Designing a minibinder for a Moraxella DUF6984 domain-containing protein

Target sequence: MMHNNPDPIPRRLKQGEIRLIKYLLKHNNMPCKLRKPLEDMYVIDLSDDGMGSLQFCRDSANIRKFGCNILEAIAYDTDGRLINIALYVDRDGYLYELDSFTQDFEALASPLGTILQVDNIASPPVALD

Starting binder: EDYIPVIVVSKKRNLILIVLWDPEENEVLNLFARDLETFRKYKLSEEEYEELVKRVEEKLKSQ

In silico complex, binder last:
Amino acid sequence: MMHNNPDPIPRRLKQGEIRLIKYLLKHNNMPCKLRKPLEDMYVIDLSDDGMGSLQFCRDSANIRKFGCNILEAIAYDTDGRLINIALYVDRDGYLYELDSFTQDFEALASPLGTILQVDNIASPPVALD
Amino acid sequence: EDYIPVIVVSKKRNLILIVLWDPEENEVLNLFARDLETFRKYKLSEEEYEELVKRVEEKLKSQ
Repeated sequence: MMHNNPDPIPRRLKQGEIRLIKYLLKHNNMPCKLRKPLEDMYVIDLSDDGMGSLQFCRDSANIRKFGCNILEAIAYDTDGRLINIALYVDRDGYLYELDSFTQDFEALASPLGTILQVDNIASPPVALD
Repeated sequence: EDYIPVIVVSKKRNLILIVLWDPEENEVLNLFARDLETFRKYKLSEEEYEELVKRVEEKLKSQ
């Protein structure tokens, strides 16, 4: 059984996070199912030293398993740093996790979505080796 | 300075690379790494970063 190990209090998404996620999903070719509007979802802030990563809370007692990465994007912080954002869905295709980090591995200067500009990565991956 | 974001996978290093590519200058402007199996953010050392930039530039120039 997947145990929710973080002890932080679940919260609603912030408005910037909602705008950001809506923008990402609008420009993403991969399917993503939502059980309810983003405004009604609860998240837990992951322990990543303030880099903005979120885990989407379960709607029920059902166990959720990581399914796949559905997008990669580049966002911008207010101090000019670049932010890499990835969205993950569970095996049923529902939003699972947003993983975020700054280019210098330091905390965000501003909440995600303060600057709405995002560069989605839609091209197929290139094999290096 | 325009760039194209590109995903590059290295199975040998177990990494997903998110690369900002300048197709006019044939150079990498920035590079982020994630673990290929867990998709968690991966902090590159300076040496890893420099080597990966070199390898990615070689690969993308040949595309």

Every structure and outcome here is a model's prediction, not an experimental measurement.

Binder loop residue K41 forms salt bridges with target D48 and D99 and lies against target M51, F101 and F105, while the binder's helical V56 grazes target L128. How do K41Y and V56P alter recognition? Predicted recognition worsens sharply. No reliable complex emerges. Tyrosine removes the charge and proline may disrupt the helix, so either mutation could be responsible.

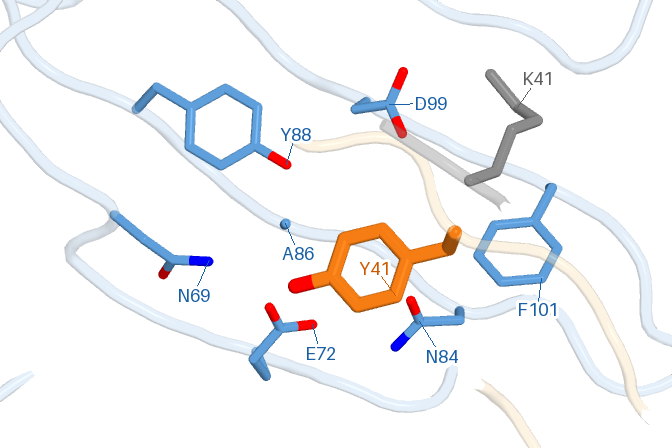
K41Y laid onto the parent's pose near target Y88, D99 and F101, with the old side chain gray, the new one orange and target residues blue. Dashes in these pictures mark polar contacts in a single prediction; only those that persist from model to model count as bonds in the text.

In the binder's first strand, S10 touches target L128 and hydrogen-bonds to D129; its helical L52 only brushes L128. Do S10F and L52K raise binding? They don't; they lower predicted binding. F10 rests against both target residues without the hydrogen bond, and K52 makes no lasting contact. Losing that bond may contribute.

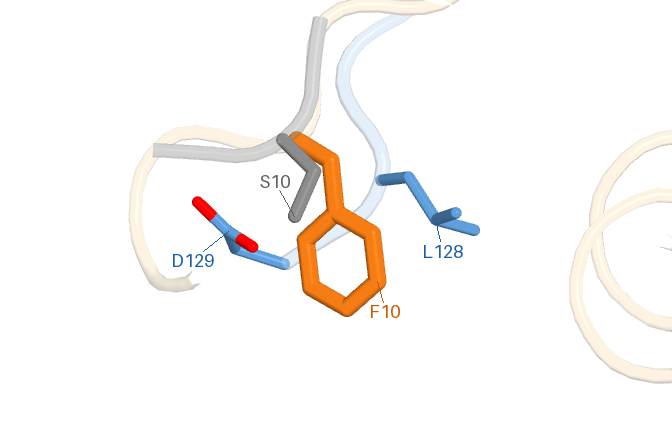
S10F beside target L128 and D129.

F32, in the binder's third strand, covers a target patch including I74, L82, N84 and F101, and its loop residue K43 leans on target F105. Suppose F32E and K43F were present: would the binder be poorer? Yes, it is predicted to be much poorer. It docks differently, with neither new residue holding a contact. A carboxylate probably suits this largely nonpolar patch badly.

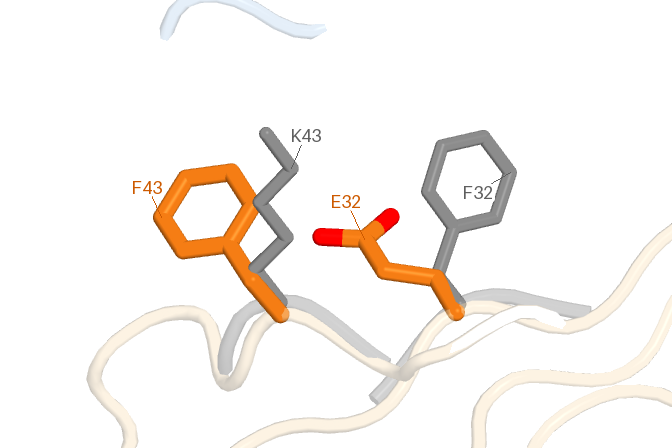
F32E and K43F with the old binder laid onto the new pose, where no target residue is close enough to draw.

Binder I7 touches target E72, I121 and P125, and the backbones of I7 and V9 pair with the target's V126 to L128 stretch. How do I7K and V9I, together with F32M and K43R on the patch and loop just described, affect the bound state? The modelled bound state is stabilised, and this mutant becomes the parent sequence. K7 keeps its neighbours and adds a salt bridge to target E72, while I9 preserves the pairing. M32 touches target N84, F101, T102 and Q103, and R43 stays on F105. The salt bridge may help, but no mutation can be credited alone.

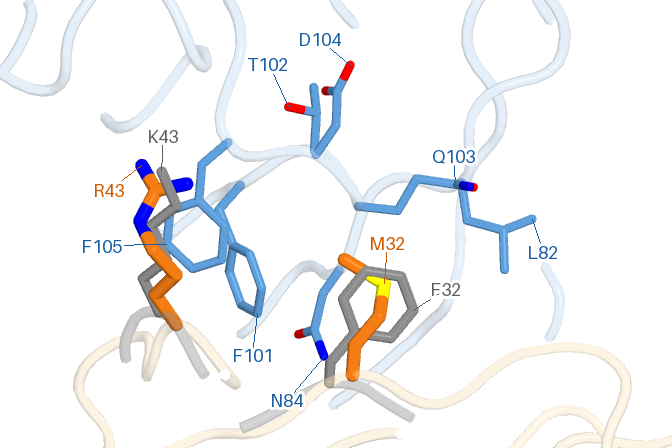
F32M and K43R among target N84, F101, Q103 and F105.

Binder M32 now lies against target F101, while the helical K59 touches target V126 and L128 and hydrogen-bonds to the A127 backbone. Is the binder worse than the parent sequence after M32N and K59Y? Yes, it is predicted to bind worse. N32 gains hydrogen bonds to target N84 and Q103, and Y59 keeps the packing but loses the bond to A127. The new bonds may not repay the cost of stripping water from asparagine.

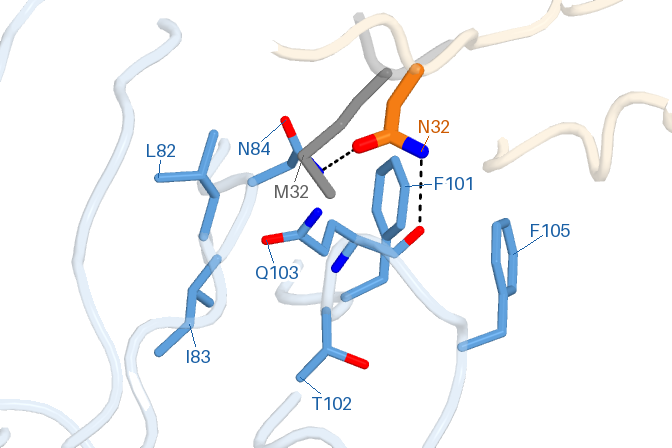
M32N near target N84, F101 and Q103.

Binder K7 pairs with target E72, and L60, in the binder's helix, rests on target V126. Do K7R and L60Q hurt binding? Yes, predicted binding suffers badly. R7 keeps the salt bridge and adds hydrogen bonds to the target backbone, but Q60 leaves V126. That lost nonpolar contact is a plausible cause.

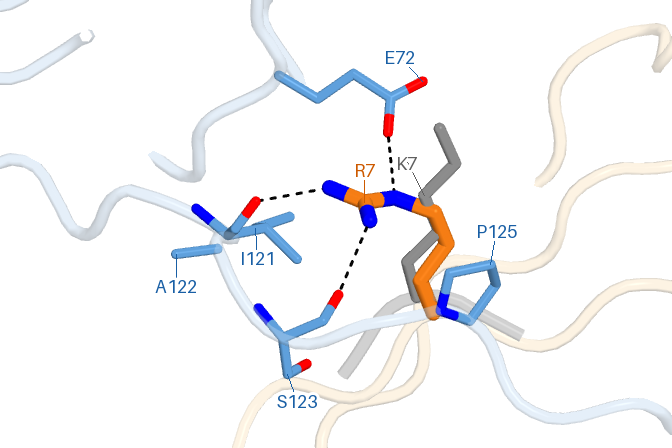
K7R beside target E72, I121 and S123.

In the binder, loop residue Y3 has no stable contact, second-strand I16 grazes target E72, R43 leans on target F105, and K59 bonds to target A127. How do Y3I, I16R, R43V and K59F alter recognition? Predicted recognition becomes far worse. I3 stays unengaged, V43 still touches F105, and F59 loses the A127 bond. R16 forms a salt bridge with E72 while K7 loses its own, suggesting competition for that carboxylate.

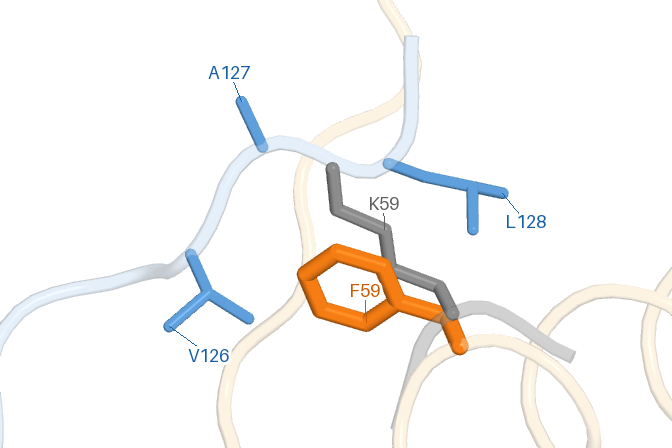
K59F near target V126, A127 and L128.

Binder V8 touches target V126 and L128, second-strand I18 meets target E72, I74 and I121, and R43 and L60 rest on target F105 and V126 respectively. Do V8L, I18L, R43Y and L60K raise binding? They don't; predicted binding falls steeply. Y43 keeps F105, but L8 and K60 both let go of V126, and L18 loses E72. Uncovering V126 probably costs something, and leucine also favors strands less than valine or isoleucine does.

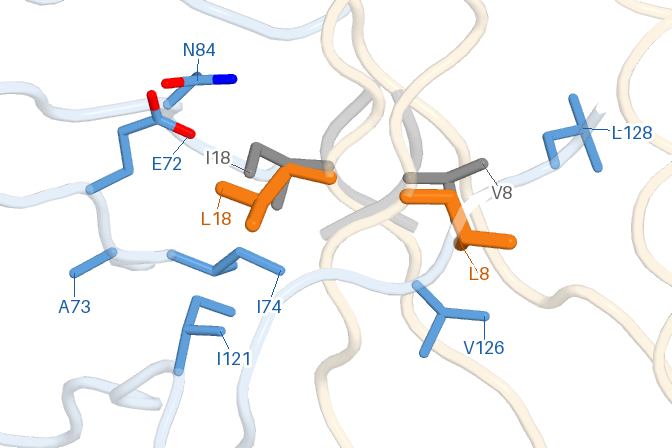
I18L and V8L near target E72, I74, V126 and L128.

Binder K7 holds its salt bridge to target E72, and loop residue K12 bonds through its backbone to target D129. With K7L and K12E, would the binder be poorer? No, it is predicted to be about as good, and the parent sequence stays. L7 keeps the packing, and binder R34 takes up a salt bridge with E72, perhaps compensating. E12 brings a like charge near D129 but retains the backbone bond, which may matter more.

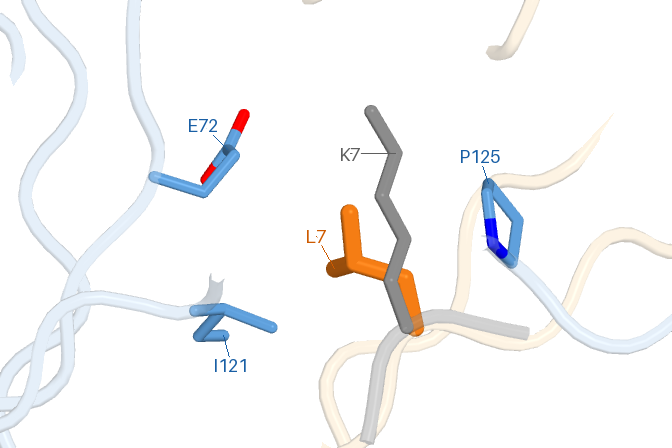
K7L among target E72, I121 and P125.

Binder K7 and I9 pair with the target's V126 to L128 backbone, second-strand L20 skims target L82, and R43 touches target F105. How do K7P, I9Y, L20D and R43T affect the bound state? The modelled bound state is greatly destabilised. The binder shifts: P7 meets target C68, Y9 lies along target P125 to A127, D20 pairs with target R91, and T43 loses contact. Proline in a strand and a charge near L82 are both suspects.

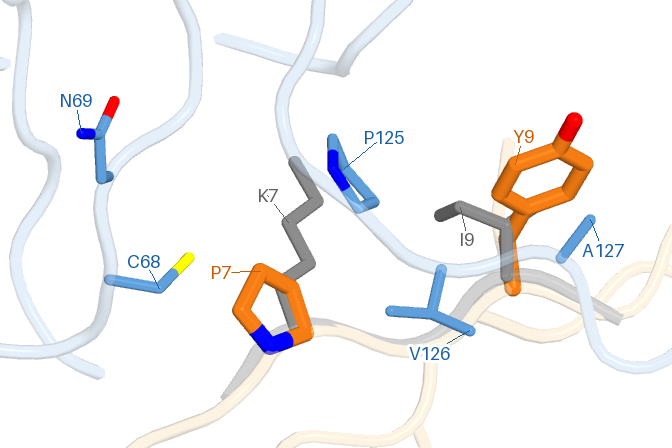
I9Y and K7P near target C68 and P125 to A127, with the old binder laid onto the new pose.

P5, in the binder's first strand, touches target D119 and I121, and N30, in its third, touches target L82. Is the binder worse than the parent sequence after P5V and N30Y? No, it is predicted to bind better, and this mutant is the new parent sequence. V5 contacts target I74 and D119 and forms a backbone hydrogen bond with A122. Y30 keeps L82 while touching and bonding to target Q103. Valine has the backbone NH that proline lacks, which may extend the strand pairing, though either mutation could carry the gain.

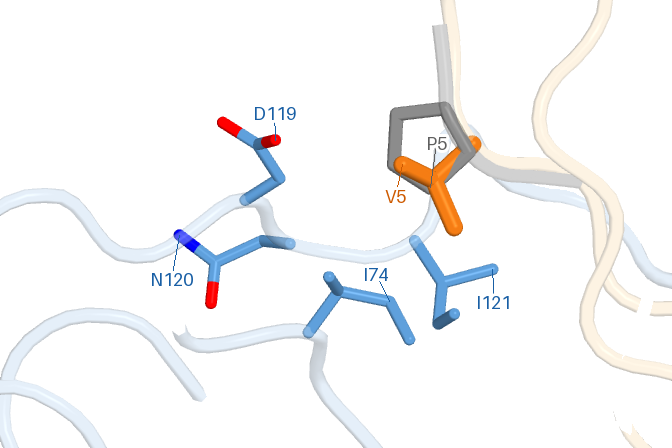
P5V beside target I74, D119 and I121.

Binder I4 touches target A122, I9 pairs with the target backbone, second-strand L17 brushes target L128, and L60 rests on target V126. Do I4L, I9A, L17M and L60D hurt binding? Yes, predicted binding suffers severely. The model finds no trustworthy pose, so contacts cannot explain it. Weaker strand formers and a charge beside V126 are possible causes.

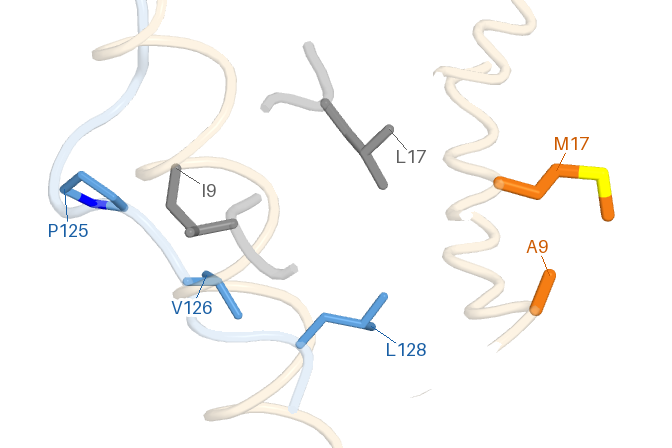
I9A and L17M laid onto the parent's pose near target P125, V126 and L128.

R34, in the binder's third strand, forms a salt bridge with target D99, hydrogen-bonds to N84 and Y88, and lies against F101; binder L60 touches target V126. How do R34E and L60F alter recognition? Predicted recognition deteriorates greatly. No dependable complex forms. Glutamate would probably repel D99, although the bulkier F60 may contribute.

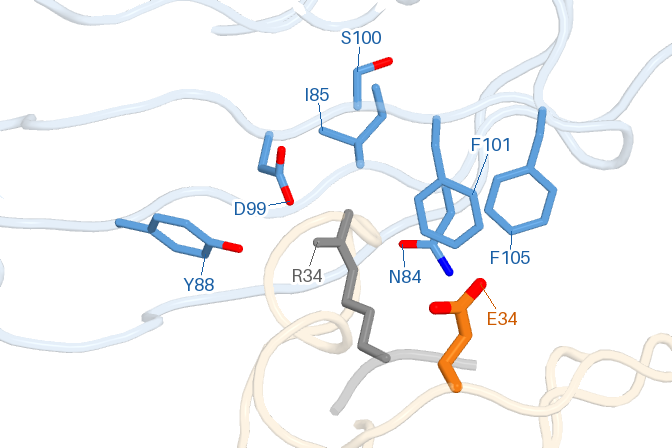
R34E laid onto the parent's pose near target N84, Y88, D99 and F101.

Binder Y3 now hydrogen-bonds to target Y76 and D119, and R34 holds target N84, Y88 and D99. Do Y3W and R34K raise binding? They don't; predicted binding drops a long way. W3 merely grazes Y76. K34 keeps N84 and F101 and pairs with target E72, but loses D99 and Y88. Positive charge alone seems not to replace arginine's network, though the lost Y3 bonds may also count.

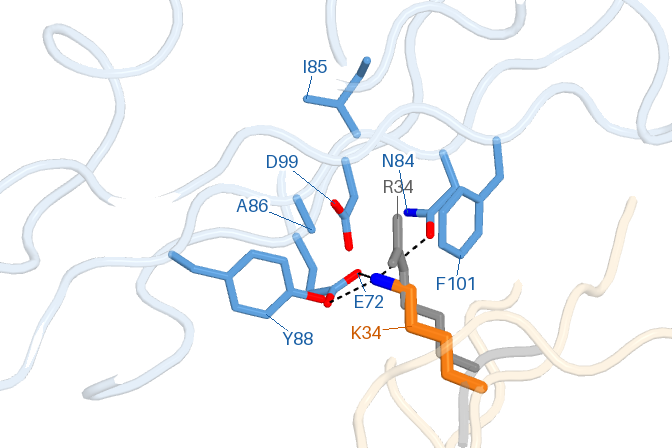
R34K among target E72, N84, Y88 and D99.

Binder Y30 touches target L82 and Q103, R34 pairs with target D99, and K41 and R43 both lean on target F105. With Y30M, R34Y, K41W and R43W, would the binder be poorer? Yes, it is predicted to be far poorer. No credible pose is found. Swapping basic residues for bulky rings may crowd the site and leave D99 without a partner.

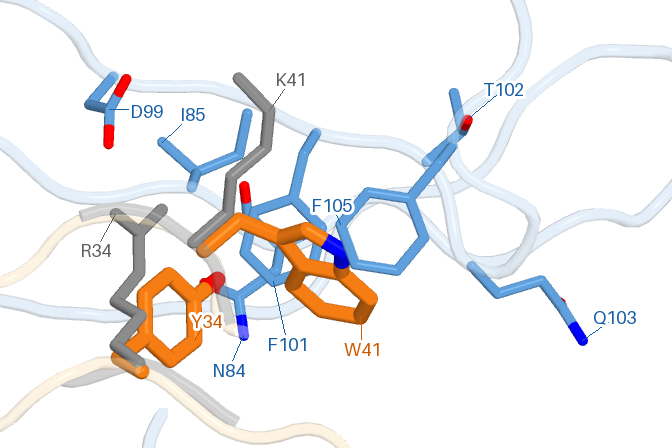
R34Y and K41W laid onto the parent's pose near target D99, F101 and F105.

In the binder, first-strand V6 grazes target V126, loop residue F39 sits against target F66, N69 and Y88, R40 brushes target D99, and K59 touches target V126 and L128. How do V6I, F39Y, R40S and K59N affect the bound state? The modelled bound state is strongly destabilised. I6 settles onto V126, but Y39 loses F66 and its backbone bond to Y88, and S40 disengages. N59 bonds to target A127 but leaves V126. The lost packing may outweigh the gains.

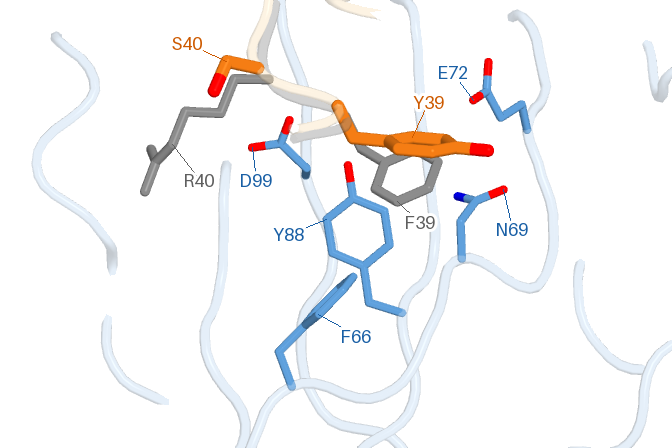
F39Y and R40S near target F66, N69, Y88 and D99.

The best design carries P5V, I7K, V9I, N30Y, F32M and K43R. It has a confidently modelled interface and is predicted to bind far better than the starting binder.

Final binder: EDYIVVKVISKKRNLILIVLWDPEENEVLYLMARDLETFRKYRLSEEEYEELVKRVEEKLKSQ

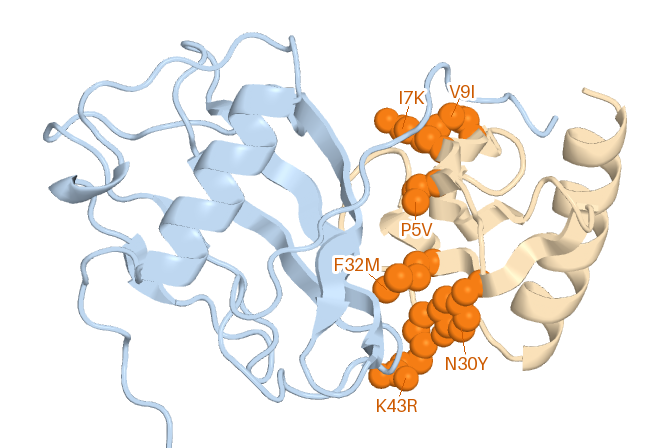
The final complex, with the target pale blue, the binder pale orange and side chains that differ from the start as orange spheres.

Although no mutation is tested alone, the predictions favor a binder whose first strand pairs with target A122, V126 and L128, using strand formers such as valine and isoleucine at binder positions 5, 8 and 9. Position 7 accepts lysine or leucine beside target E72, and S10 and the following backbone hold target D129. Binder Y30 and M32 suit the patch around target L82, F101 and Q103, and R34 suits target N84, Y88 and D99. The predictions also favor keeping binder F39 against target F66, the long chains of K41 and R43 on target F105, and K59 and L60 over target V126. They weigh against replacing binder R34 or L60, putting a short polar or acidic residue at 32, and introducing proline into the pairing strand or the helix.